User: How does this starting minibinder sit on its target, ribonuclease VapC from Actinomycetes?

Target: MKGVLHTSVVIAPSVSPLPGELAISAATFAELHFGVLVARDDRTRAARLRRLTALERRFDPLPVDDAVAASYGQLTAAVARTGRQPRARTMDLLIAATAHAHDARLYTRNARDLVGIEDLVEVVPVVSEKRG

Starting design: SEEELEELLERLFPIIEDWPESVALPFLAALKRRAGAGSDDDDAEGEREAMAYVERLERRYRARR

The predicted pose of the binder on its target:
């Protein structure tokens, strides 16, 4: 069983172990690189870069290729049929399209942002552990 | 520093370089929206640099053919 990690899971402070063979989309890596660029200060930028580098050592990214683009088209159409704007969720839909193209489930902390694609992608909500 | 930001951006272009246009262009548009949305006066210079790099990425992507 394959699982793609949404960016919200990757950046989470604490997450219980997730089942399956875990993967990360090239779209998430692109988003993380951008997050380093827009960091507010050098200390935050350095911490984000260290995390990104560690993730790059653990995961070979799943490419955004023609199959992902075709899946993206299907997902945007499904969102549009609900009356919502796919452009509001471009990053989320690219990551979901990676999961769709690979027959993988999508692990996310923001399942509510993906309404409309449940018939195409198994969206699995992930809860971050909180400390009191 | 501007040198660190440029190096990081040069790591980003190879990631998107071969993406199909139908996904790369929406992705770049979304990055532009995020660059403009980080509206704190203390970050205004960083936001302009980030926007400039996204626009540079877009130009390089369109010229890749």
């Amino acid at each position: 069983m394959k699982g793609v990690l949404h960016t919200s899971v990757v950046i989470a402070p604490s997450v219980s172990p997730l089942p399956g063979e875990l993967a990360i989309s090239a779209a998430t890596f692109a988003e993380l690189h951008f997050g380093v660029l827009v960091a507010r200060d050098d200390r935050t930028r350095a911490a984000r870069l260290r995390r990104l580098t560690a993730l790059e050592r653990r995961f070979d990214p799943l490419p955004v290729d023609d199959a992902v683009a075709a899946s993206y088209g299907q997902l945007t159409a499904a969102v549009a049929r609900t009356g919502r704007q796919p452009r509001a969720r471009t990053m989320d839909l690219l990551i979901a399209a990676t999961a769709h193209a690979h027959d993988a489930r999508l692990y996310t902390r923001n399942a509510r942002d993906l309404v409309g694609i449940e018939d195409l992608v198994e969206v699995v909500p992930v809860v971050s552990e909180k400390r009191g | 520093s501007e040198e660190e930001l440029e190096e990081l951006l040069e790591r980003l272009f190879p990631i998107i370089e071969d993406w199909p246009e139908s996904v790369a262009l929406p992705f770049l548009a979304a990055l532009k929206r995020r660059a403009g949305a980080g509206s704190d006066d203390d970050d205004a210079e960083g936001e302009r640099e980030a926007m400039a790099y996204v626009e540079r990425l877009e130009r390089r992507y369109r010229a890749r053919r």

Advisor: It has three helices. The first lies along the target's H33 and L37, the second meets the target's F34, M91 and L94, and the third rests against the target's F34 and V38. All structures and binding effects here are computed, not measured.

User: What happens in the first trial, with the binder's R to E at position 11 and P to E at position 20?

Advisor: Predicted affinity is about the same. Position 11 loses its salt bridge to the target's E56, and the loop's new E20 sits near the like-charged target D66. Both look unfavorable, so the contacts don't explain the tolerance. The starting sequence remains the working design.

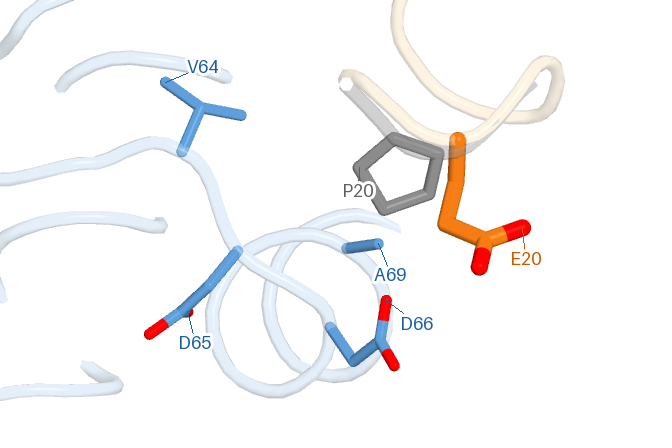
P to E at position 20 by target D66 and A69, with old side chains gray, new ones orange and target residues blue. Here and below, any dashes link polar atoms that lie close in one sampled model; a bond that most other predictions lack is treated as absent in the text.

User: And S to T at position 1, L to A at 12 and L to I at 31?

Advisor: This variant is expected to be a much weaker binder. Position 12 loses the target's A30, and position 31 loses the target's M91, while position 1 makes no lasting contact. Reduced hydrophobic packing is a plausible cause.

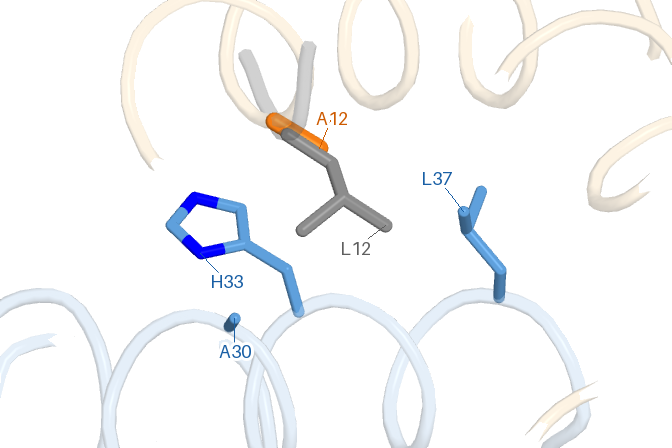
L to A at position 12, with target A30, H33 and L37.

User: What about L to F at position 8, I to L at 16 and L to F at 31?

Advisor: Predicted affinity decreases. F8 keeps the target's V36 but loses its L37 and L49, suggesting the ring fits poorly. L16 loses a marginal contact, and F31 adds the target's E31, but their effects can't be separated.

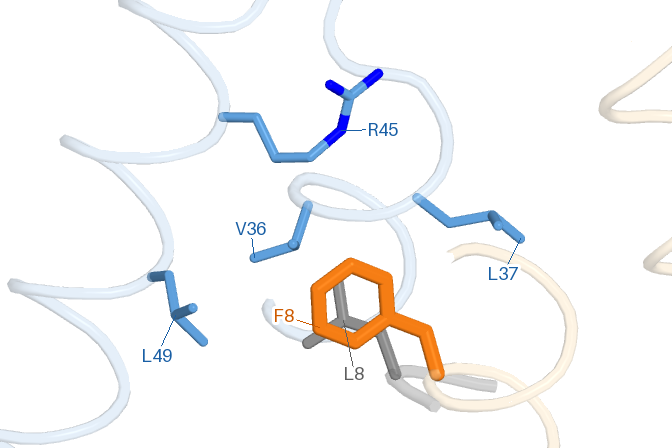
L to F at position 8, with target V36, L37 and L49.

User: I to M at position 16, with V to E at 23?

Advisor: It is predicted to bind far more weakly, and no reliable pose emerges. V23, on the second helix, normally nestles among the target's V64, A69, Y72 and L94. Burying a charge there is probably costly, though M16 may contribute.

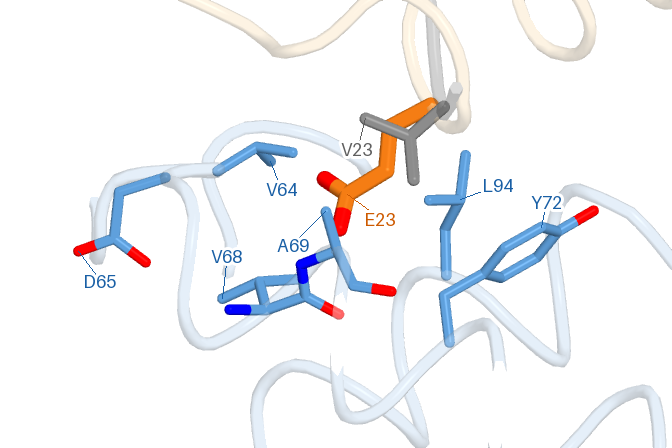
V to E at position 23, laid onto the earlier pose, with target V64, A69, Y72 and L94.

User: How about F to V at position 27, A to W at 35 and D to Y at 43?

Advisor: Predicted affinity decreases sharply. F27 spans the target's A30, M91 and L94, whereas valine reaches only M91. W35 gains contact with the target's F34 and V38, and Y43 only grazes its R40. The lost ring may leave a hydrophobic gap.

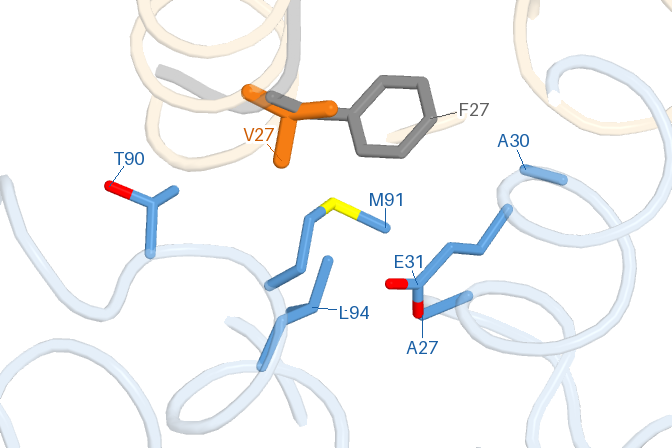
F to V at position 27, with target A30, M91 and L94.

User: S to L at position 22, P to Y at 26 and L to I at 31?

Advisor: A much weaker binder is expected, with its placement uncertain. The original S22 and P26 just brush the target's Y72, so larger side chains might crowd it. I31 also appears in an earlier large decrease, leaving the cause open.

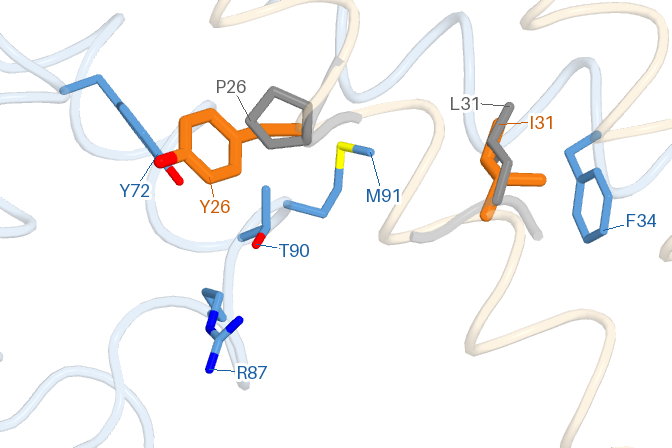
P to Y at position 26 and L to I at 31, with target F34, Y72 and M91.

User: What comes of L to M at position 5, L to H at 12 and L to W at 31?

Advisor: The variant is predicted to bind much more weakly. H12 gains a hydrogen bond to the target's E56 but loses the target's A30. M5 and W31 find new contacts, yet the binder's L8 and I15 lose some, suggesting a less snug first helix.

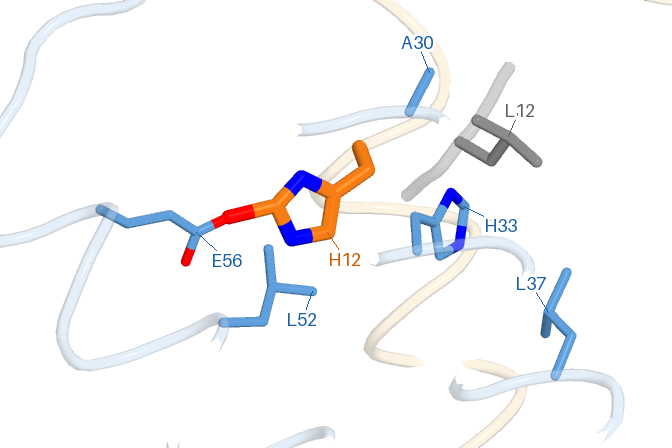
L to H at position 12, with target A30, H33 and E56.

User: And L to M at position 5, V to R at 23 and R to H at 34?

Advisor: Predicted affinity decreases greatly, and the pose cannot be trusted. Position 23 again brings a charge to a hydrophobic patch. Histidine is also unlikely to preserve R34's salt bridge to the target's E31, so either could matter.

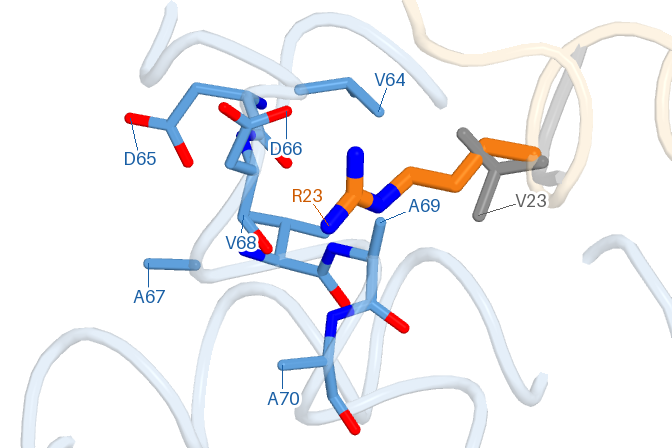
V to R at position 23, laid onto the earlier pose, with target V64 and A69.

User: L to S at position 5, L to N at 8 and R to K at 33?

Advisor: It is expected to bind about as tightly. S5 lets go of the target's R45, N8 retains only its L37, and K33 loses the hydrogen bond to its R87 backbone. These contacts seem dispensable, although gains by the binder's W19 and Y53 may compensate.

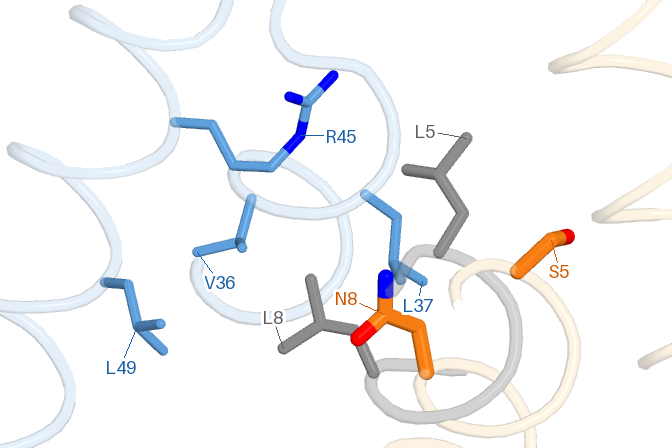
L to N at position 8 and L to S at 5, with target V36, L37, R45 and L49.

User: What about I to Y at position 15 and Y to W at 61?

Advisor: Predicted affinity increases, and this becomes the working design. On the first helix, Y15 keeps isoleucine's contacts with the target's F29, A30 and H33, adds its A26 and P61, and hydrogen-bonds to its E56. Tyrosine suits a nonpolar surface bordered by an acid. Position 61 makes no steady contact either way, so Y15 is the likelier source, though it isn't tested alone.

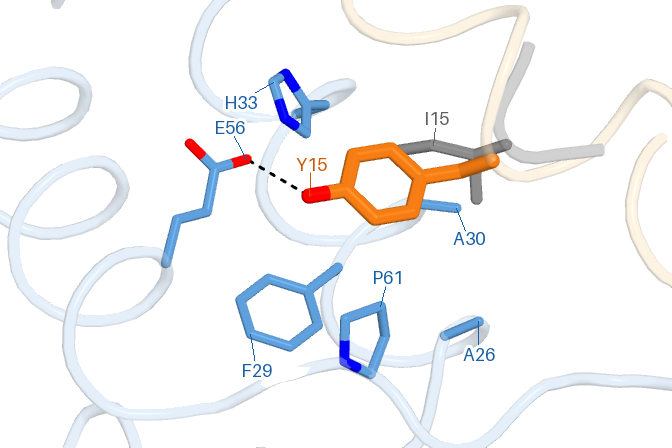
I to Y at position 15, with target A26, F29, H33, E56 and P61.

User: From there, L to Y at position 12, R to K at 34 and D to N at 43?

Advisor: This is expected to be a far weaker binder. The pose shifts, with Y12 leaving the target's F34 for its F29, L52 and E56, while the binder's Y15 loses F29 and L8 loses its contacts. K34 keeps the salt bridge and N43 stays marginal, so Y12 may be displacing the helix.

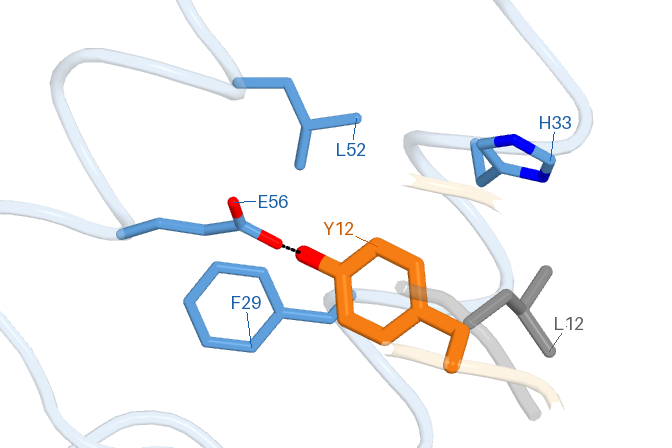
L to Y at position 12, with the old binder laid onto the new pose beside target F29, H33, L52 and E56.

User: V to A at position 23 and A to E at 30?

Advisor: Predicted affinity is essentially unchanged. A23 only skims the patch valine fills, which apparently tolerates a smaller nonpolar residue. E30 adds the target's M91 to its contact with T90, while the binder's R33 loses its hydrogen bonds. Neither change is kept.

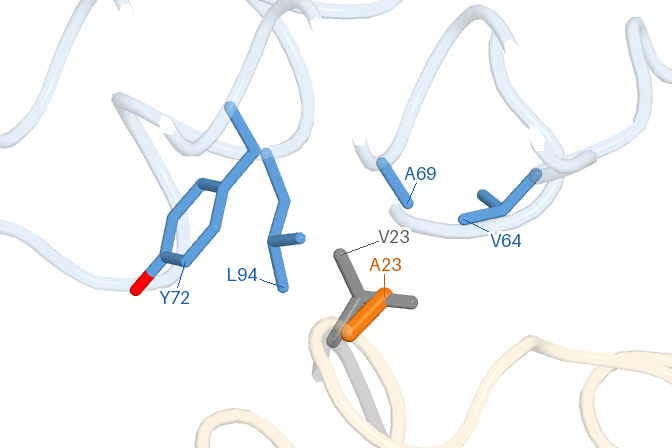
V to A at position 23, with target V64, A69, Y72 and L94.

User: And V to A at position 23 with G to M at 38 and Y to L at 53?

Advisor: It is predicted to bind more tightly, and all three changes enter the working design. A23 again makes light contact, M38 newly brushes the target's V38 and R40, and L53 meets the target's L37 as tyrosine does. The binder's E49 gains a salt bridge to that R40, which may help, but no single change can take the credit.

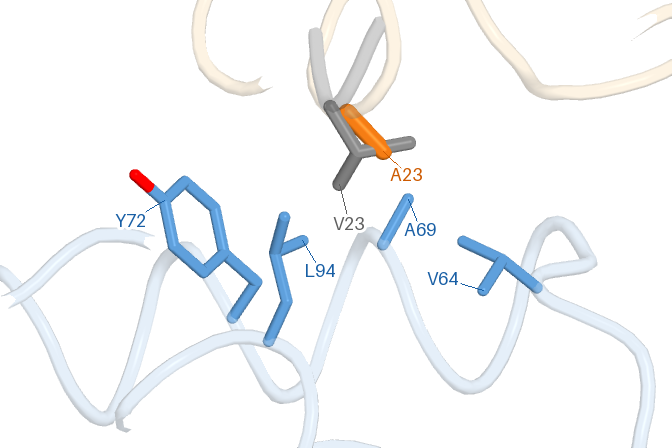
V to A at position 23, with target V64, A69, Y72 and L94.

User: L to S at position 5, A to E at 30 and E to G at 47?

Advisor: Predicted affinity stays about level. Positions 5 and 47 contribute little contact before or after. E30 again reaches the target's M91 while the binder's R33 loses its hold on the target's R87 and T90, possibly an even trade.

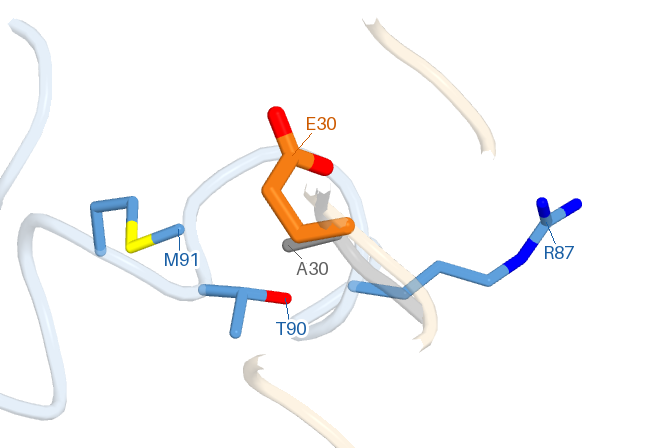
A to E at position 30, with target R87, T90 and M91.

User: What about A to E at position 30 with R to E at 56?

Advisor: There is little predicted difference. Binder position 56 stays off the target, and E30 again gains the target's M91 as the binder's R33 loses contacts.

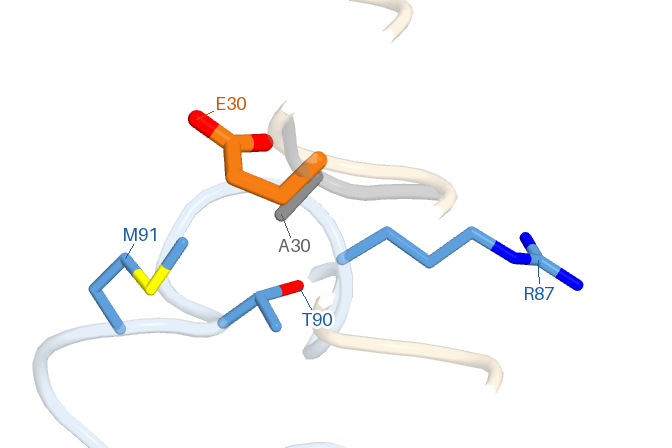
A to E at position 30, with target R87, T90 and M91.

User: And L to F at position 8 with G to S at 46?

Advisor: The variant is predicted to bind more weakly. F8 adds the target's R45 to V36 and L37, but the binder's L9 loses that L37. S46 lacks glycine's slight contact with the target's R40, and the binder's E49 loses its salt bridge there. Either change could be disturbing its neighbors.

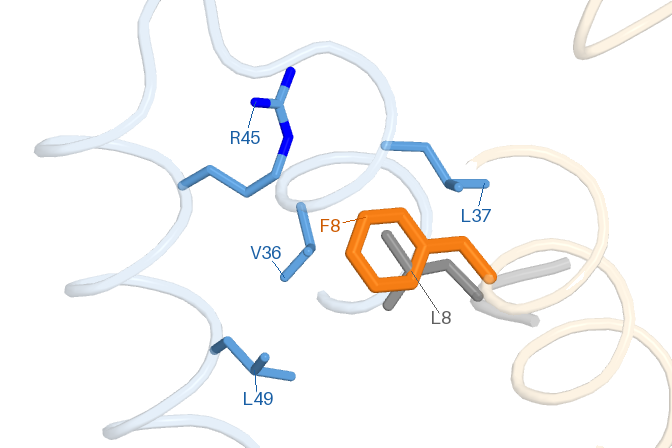
L to F at position 8, with target V36, L37 and R45.

User: Which design is best overall?

Advisor: The one carrying Y15, A23, M38, L53 and W61. It is expected to be a stronger binder than the start, and its interface is confidently modelled.

Final design: SEEELEELLERLFPYIEDWPESAALPFLAALKRRAGAMSDDDDAEGEREAMALVERLERRWRARR

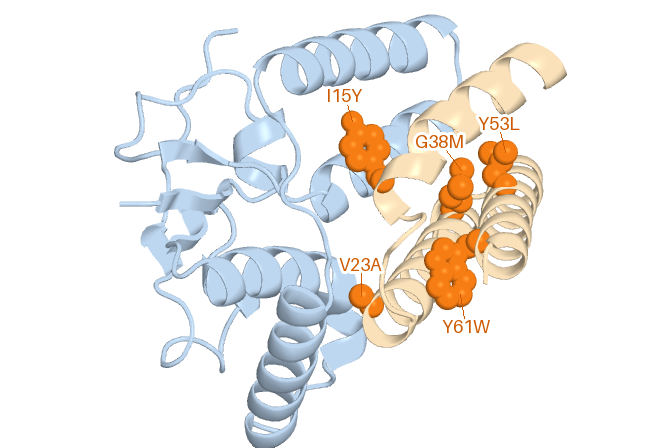
The final complex, target pale blue and binder pale orange, with side chains that differ from the start as orange spheres.

User: What does this target want from a binder?

Advisor: The predictions favor a hydrophobic core with polar contacts at its rim, though combined changes make each preference an inference. On the binder, that means leucine at 12 and 31 against the target's H33, F34 and M91, phenylalanine at 27 against its M91 and L94, and tyrosine at 15 reaching its E56. Position 23 suits valine or alanine. The binder's W19 and P20 cover the region around the target's V64, while R34 and E49 form salt bridges to the target's E31 and R40.

The predictions disfavor charge at binder position 23, a smaller residue at 27, phenylalanine at 8, replacing leucine at 12 or 31, and possibly added bulk at 22 and 26. Positions 5, 11, 30 and 33 appear more forgiving.